# Substitutions in a minibinder against DNA topoisomerase IV

The target is DNA topoisomerase IV from Bacteroidota, possibly a single domain of it.

Target sequence: MKKLLILPLLLLLASCYNQERNCKDFKTGKFTFTQVIDSVQKTSTFERSENLQIETFEGKTDTASVRWVNDCECVLQKLNPKNMQEKKSISMRIVTTKKNTYTFEYSYVGEAKKEKGTVTKID

Starting binder: MFEFMLFIKRVKRKVRDGNVEEAIDALADVAEGWEKNGDYPRDEVEILISVIESILEEEKDEHNIKRLKRLLKIAKKLLQ

Here is the predicted structure of the unmutated complex.
Amino acid sequence: MKKLLILPLLLLLASCYNQERNCKDFKTGKFTFTQVIDSVQKTSTFERSENLQIETFEGKTDTASVRWVNDCECVLQKLNPKNMQEKKSISMRIVTTKKNTYTFEYSYVGEAKKEKGTVTKID
Amino acid sequence: MFEFMLFIKRVKRKVRDGNVEEAIDALADVAEGWEKNGDYPRDEVEILISVIESILEEEKDEHNIKRLKRLLKIAKKLLQ
């Protein structure tokens, strides 16, 4: 087998491996999520453990179970849904990581349209 | 909050696609759930009101208008 063919394959493997390796840094900790709503920036704080996520927004808390299906993807489900919309599970996938931030895609499980967000780890 | 914004974007998509009755059904589920349980962030209620008002600006179907106006009354009462 020629040396030239081995080198390109190794570079491809290293690229994919490094991208997924950084997701583990965000499985647990304290985080902020910021969105722009009606031209106003809104920030929520959440804490994630191995199997739970607790979000605080405007002094209200909301708890969801977290189940990681691989290093970079999890499923969220509210423990105390207040309506039928909240009973739906949410799929979340970490797409990029950089220092203390990650970007992610999320949707209701089984829906093709993905929404995007950015999260900052603060501990 | 990101979960509520996921819901809002889905509702807006349903309206743009012409599925206004499905959008109203989803808005009703949320608003009536807040009324029943009494525990809700005020900013989410304000966003829901804004969405209902934007749909009302363009909606022509009298049955849908009646449903939206009822939901708007429920949501505005939650802020009082």

Every structure and every verdict on binding here comes from prediction, not from measurement.

## The N-terminus and the contacts around target F57

M1Y performs on a par with the starting binder in silico. Binder M1 rests against target I37 and F57. The tyrosine keeps F57 and a backbone hydrogen bond to target E55, trading I37 for target F33, Q35, K42 and S44. The site seems to accept a large uncharged ring without rewarding it, and the starting sequence remains the working design.

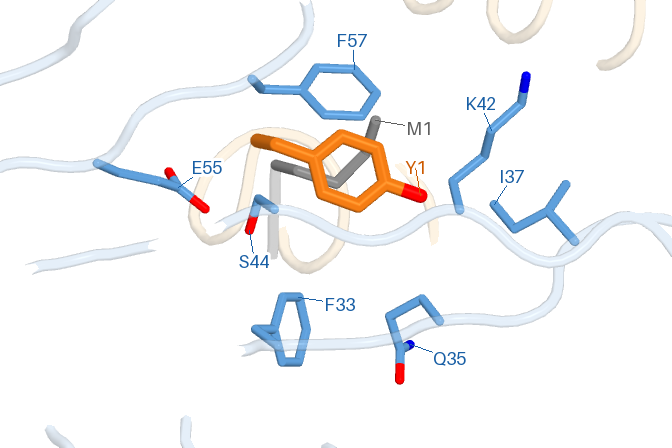
M1Y beside target F33, I37, E55 and F57, with the old side chain gray, the new one orange and target residues blue. Only one of the repeated predictions is pictured each time, with dashes for its possible hydrogen bonds; the text goes by what most predictions agree on, which may be fewer bonds.

D43R also makes little difference. On binder helix 3, D43 forms a salt bridge with target K42 but lies near the like charge of target E58. Arginine pairs with target D38 and sits near K42, plausibly exchanging one mix of attraction and repulsion for another.

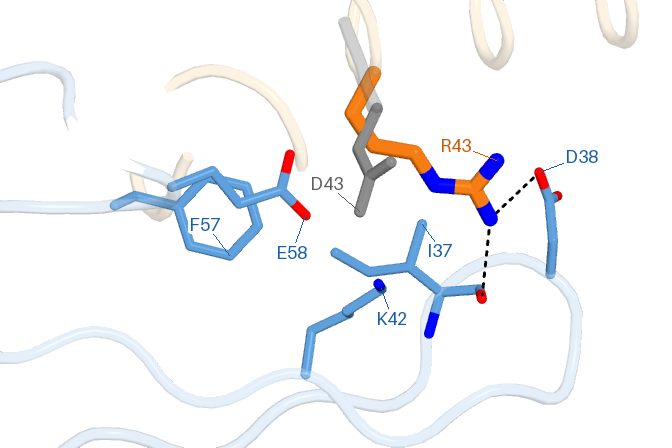
D43R among target D38, K42, F57 and E58.

M1E/D39E underperforms in silico. Binder E1 gains a salt bridge to target K42, but leaves target I37 and F57 and brings its charge close to target E55. In the binder loop, E39 keeps the salt bridge to target K82 and loses the one to K60. Charge at a partly hydrophobic site may be costly, though either substitution could be responsible.

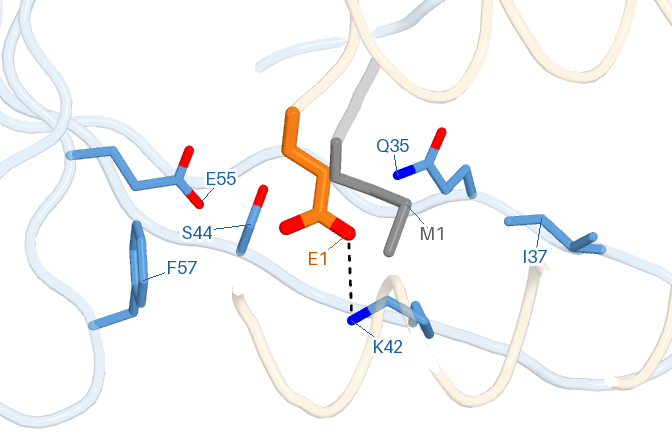
M1E near target I37, K42, E55 and F57.

G33S/D43E outperforms the starting binder in silico and becomes the working design. On binder helix 2, G33 only grazes target K82, whereas serine lies against target N83 and hydrogen-bonds to it. Binder E43 keeps the salt bridge to target K42 and now also packs against that lysine. The added hydroxyl, the longer acid or the removal of a glycine from a helix could each help.

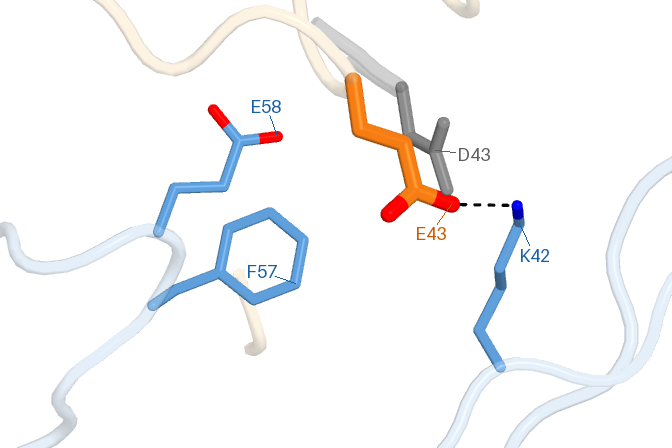
D43E with target K42, F57 and E58.

The variant A26T/I47D underperforms the new working design. Binder T26 meets target Q85 more fully than alanine does, and binder D47 forms a salt bridge with target K42 where isoleucine has no lasting contact. These gains do not explain the decline.

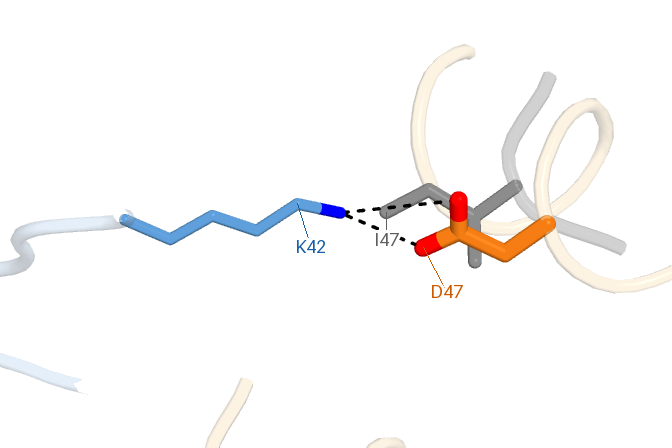
I47D beside target K42.

## Helices 1 and 2, facing target Q85 and Y108

I8V leaves the prediction essentially unchanged. Neither side chain at this helix 1 position stays in contact with the target, so the smaller one presumably removes nothing the interface uses.

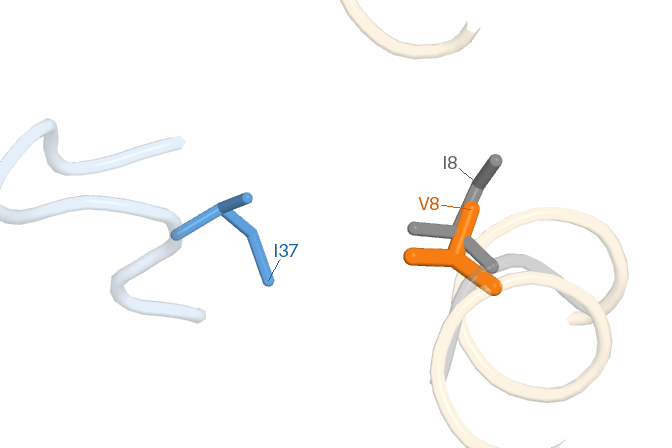
I8V with target I37.

R10A/A26L underperforms by a wide margin in silico. Binder R10 lies against target Y108 and forms a salt bridge with target E111, and alanine reaches neither. Binder L26, like the alanine it replaces, only brushes target Q85. Lost packing on Y108 is a plausible cause, but the bulkier leucine cannot be excluded.

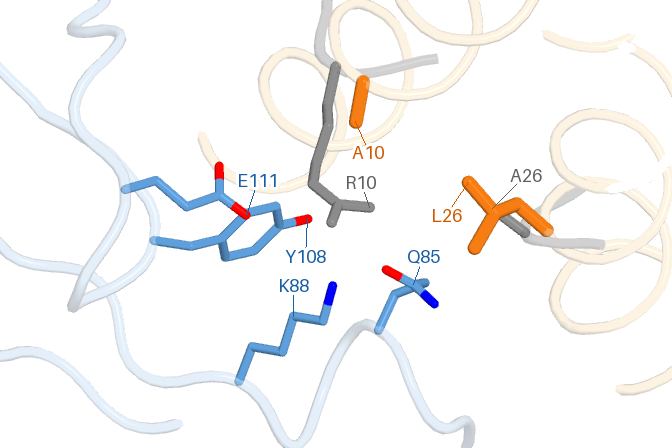
R10A/A26L with target Q85, K88, Y108 and E111.

With N37H, the binder is level with the working design. The histidine on helix 2 turns a glancing contact with target K82 into packing, while binder S33 shifts its hydrogen bond from target N83 to the K82 backbone. The contacts appear to rearrange without net benefit.

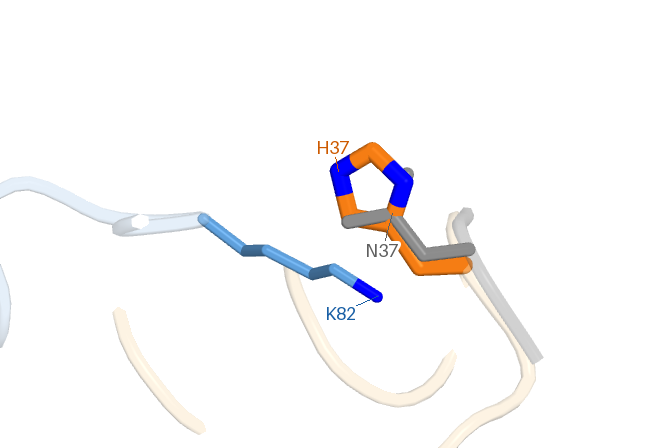
N37H next to target K82.

K12R is likewise neutral in silico. Binder K12, on helix 1, forms a salt bridge with target D38, while arginine finds no steady partner. That charge pair probably contributes little, as is common for salt bridges exposed to water.

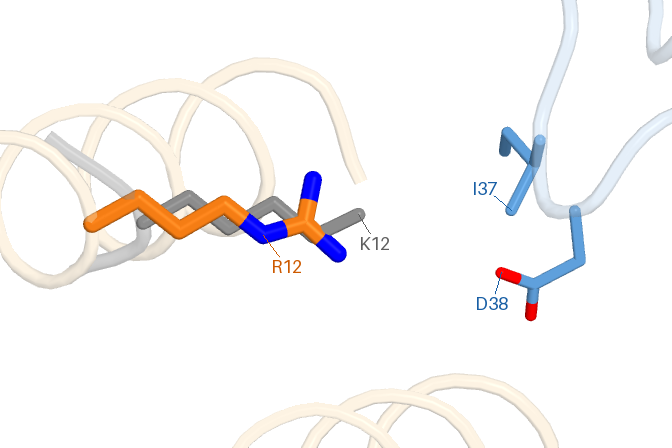
K12R near target I37 and D38.

F7W underperforms heavily in silico. Both rings on helix 1 lie against target Q85, but the variant lacks the backbone hydrogen bond from position 7 to target Y108. On helix 2, binder D29 loses its hydrogen bonds to the backbone and side chain of Q85, and binder V30 loses its packing there. The larger indole may crowd this junction and loosen the hold of the neighboring helix.

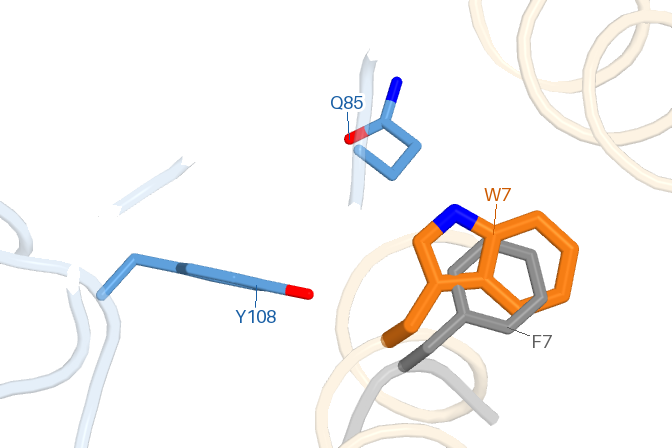
F7W with target Q85 and Y108.

## The loop before helix 3 and the N-terminus

P41A outperforms the working design in silico and is carried forward with G33S/D43E. Binder P41 rests on target F57, whereas alanine only skims target K60. The salt bridge to K60 passes from binder D39 to binder E44, which also comes near the like charge of target D62. Removing the rigid proline ring may let the loop and helix 3 settle more favorably.

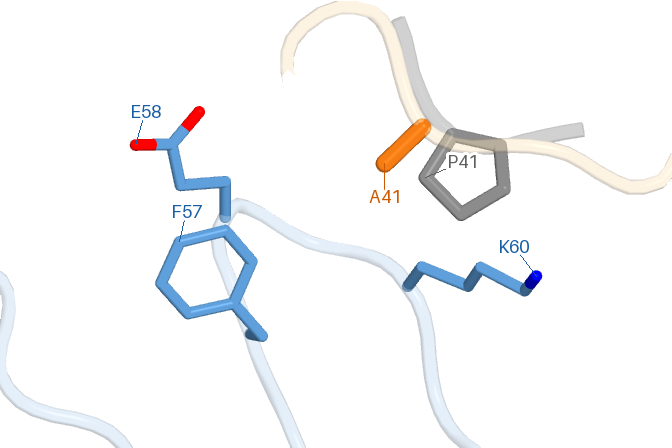
P41A among target F57, E58 and K60.

Against this updated working design, M1R/F2I underperforms. Binder R1 retains the contacts with target E55 and F57. On helix 1, I2 still meets target F33, F104 and Y106, but lacks the phenylalanine's contact with target I90. This pair alone cannot show which substitution is costly.

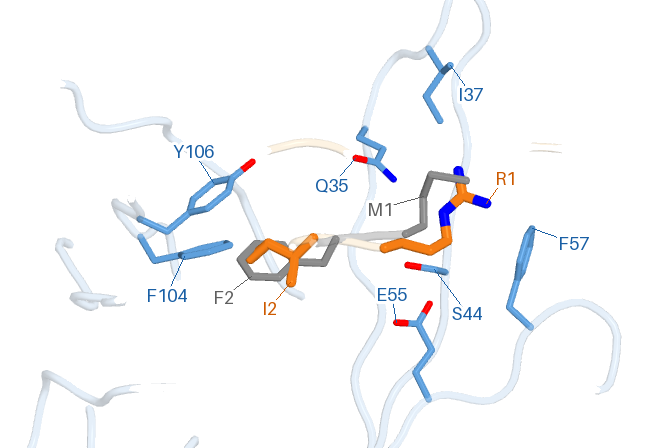
M1R/F2I with target E55, F57, F104 and Y106.

M1R by itself also underperforms in silico. Although the arginine gains a salt bridge to target D62, binder F2 loses its backbone hydrogen bond to target E55 and its packing on target F104. A charged first residue seems to suit this site poorly, and F2I is not needed for a decline.

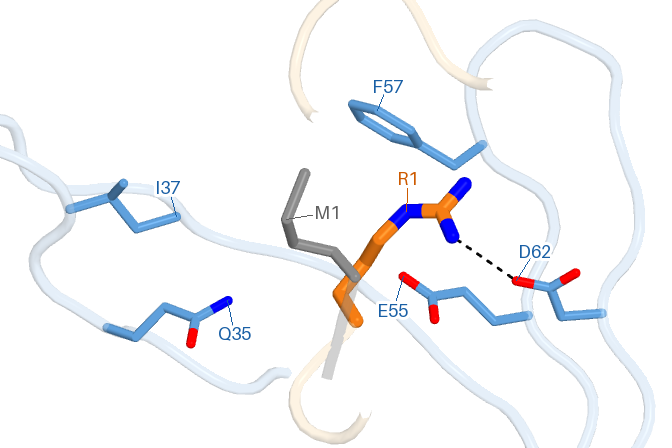
M1R beside target E55, F57 and D62.

Combined as M1R/L48T, the arginine variant again underperforms. Position 48 on binder helix 3 has no persistent target contact with either side chain. Binder F2 loses the same contacts with target E55 and F104, which points to M1R as the likely cause.

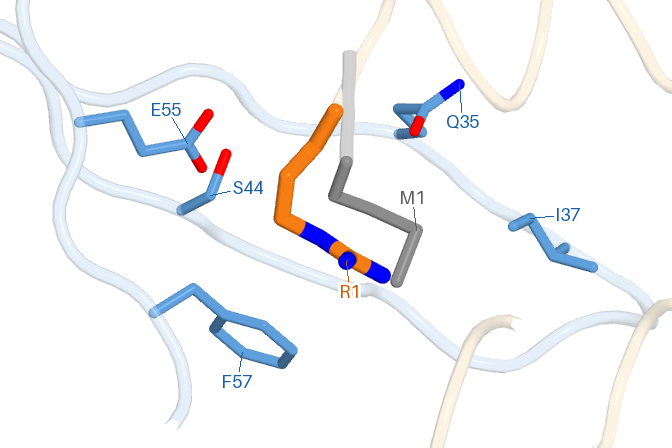
M1R near target S44, E55 and F57.

## Side chains along the helices and at loop position 39

D29H underperforms the working design in silico. Binder D29 hydrogen-bonds to the backbone of target M84 and Q85 and to the Q85 side chain. Histidine keeps the M84 bond but loses Q85 altogether. A compact carboxylate suits the exposed backbone amides at the start of a helix, as on the target here, and histidine is probably a poor substitute.

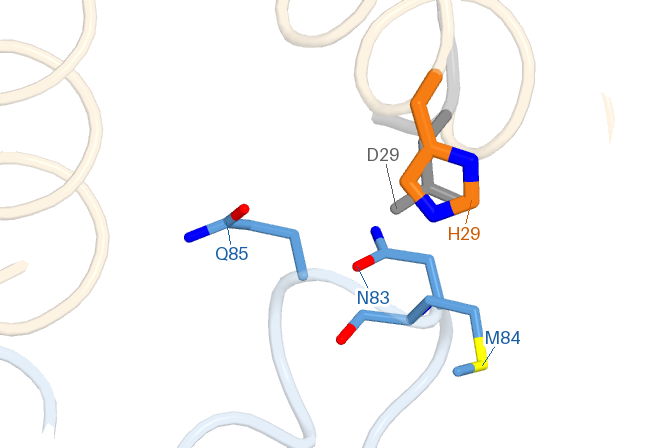
D29H with target N83, M84 and Q85.

R70E has no appreciable effect. This position on binder helix 4 makes no steady target contact before or after, which likely explains why its charge can be reversed.

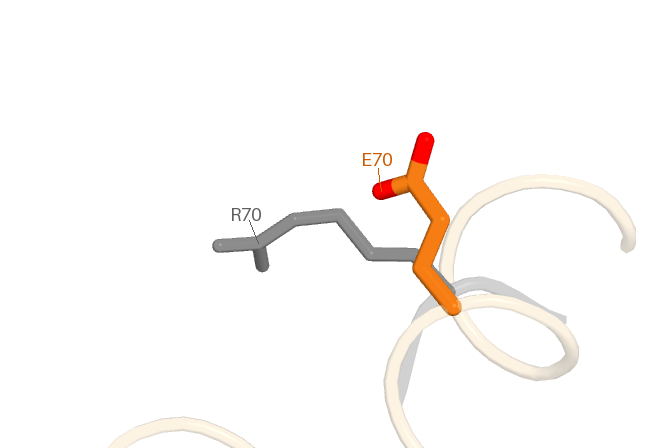
R70E, with no target residue close enough to be drawn.

F7H/R10V roughly matches the working design in silico. Binder H7 still meets target Q85, and binder V10 still meets target Y108, though the salt bridge to target E111 is gone. Binder D29 loses its hydrogen bond to the Q85 side chain but keeps the one to its backbone. Compared with F7W and R10A/A26L, this suggests that the backbone bond and packing on Y108 matter more than the charge pair.

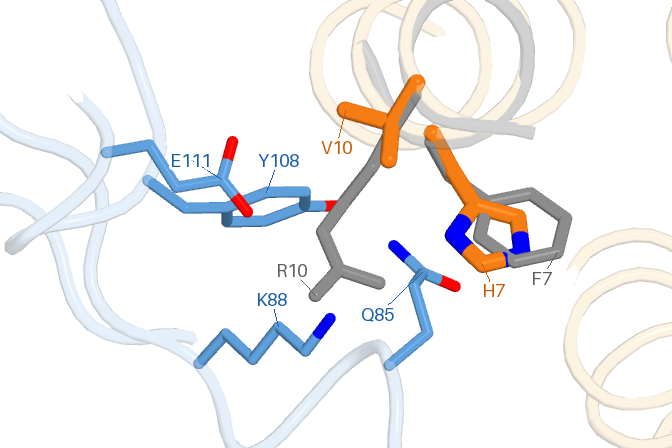
F7H/R10V with target Q85, K88, Y108 and E111.

For R13K/D39Y, the result is another tie. Binder K13 stays against target K113 but lacks the arginine's salt bridges to target E111 and E115. Binder Y39 gives up the salt bridge to target K82, lies along target K60 and K82, and hydrogen-bonds to the target T61 backbone. Either the new contacts compensate or the lost ones count for little.

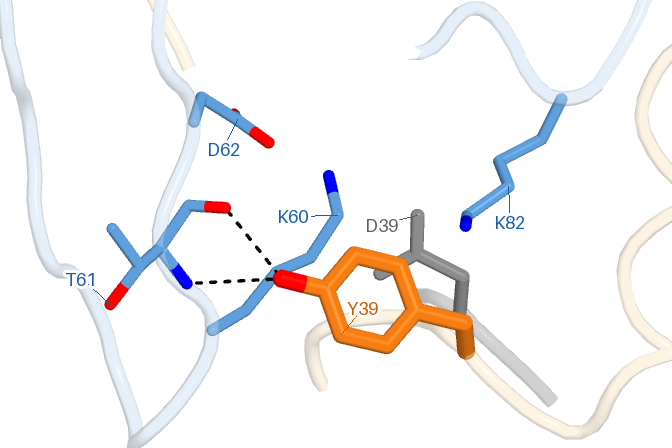
D39Y among target K60, T61, D62 and K82.

L6V/A26S neither outperforms nor underperforms in silico. On binder helix 1, V6 loses target S107 but keeps target I90, Y106 and Y108, apparently covering enough of this hydrophobic patch. Binder S26, like alanine, has only marginal contact with target Q85.

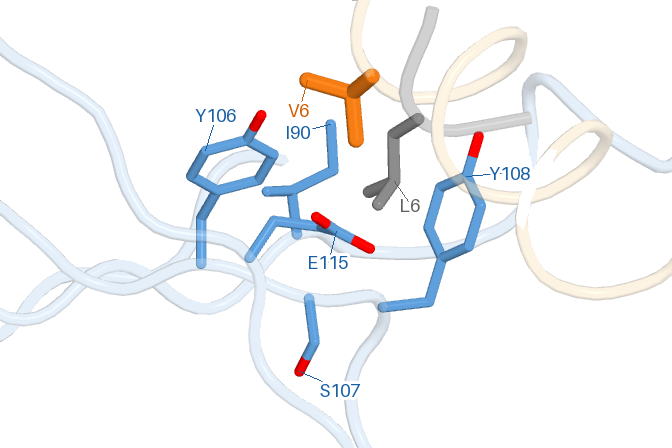
L6V with target I90, Y106, S107 and Y108.

## The whole interface

The best design carries G33S/P41A/D43E. It outperforms the starting binder in silico, and its interface is predicted with confidence.

Final binder: MFEFMLFIKRVKRKVRDGNVEEAIDALADVAESWEKNGDYAREEVEILISVIESILEEEKDEHNIKRLKRLLKIAKKLLQ

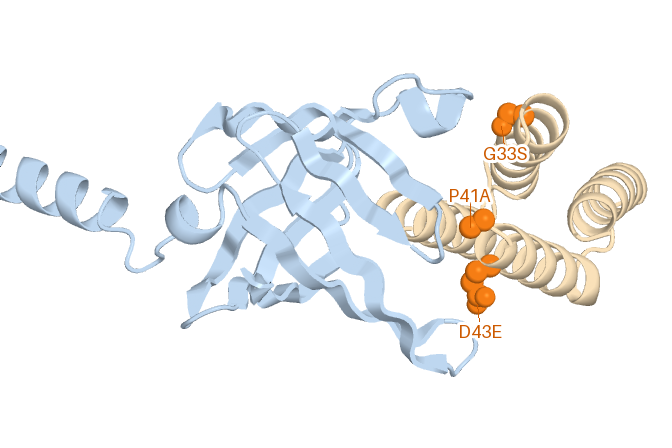
The final complex, with the target pale blue, the binder pale orange and the side chains that differ from the start as orange spheres.

The predictions favor a binder whose helix 1 covers the target's hydrophobic face, with binder F2 on target F33, I90, F104 and Y106, and leucine or valine at binder position 6. Position 10 appears to need enough side chain to reach target Y108, and position 1 fares best with a large uncharged residue such as methionine or tyrosine.

Around target N83 to Q85, they favor aspartate at binder position 29 to hold the target backbone, with a ring no larger than phenylalanine at position 7. They also prefer alanine to proline at binder position 41, and favor binder S33 with E43, a gain seen for the pair together.

They argue against charge at binder position 1, most clearly arginine, and against F7W, D29H, R10A/A26L and A26T/I47D. An extra salt bridge is an unreliable route to better predicted binding on this target, since several appear without benefit and others disappear without evident cost.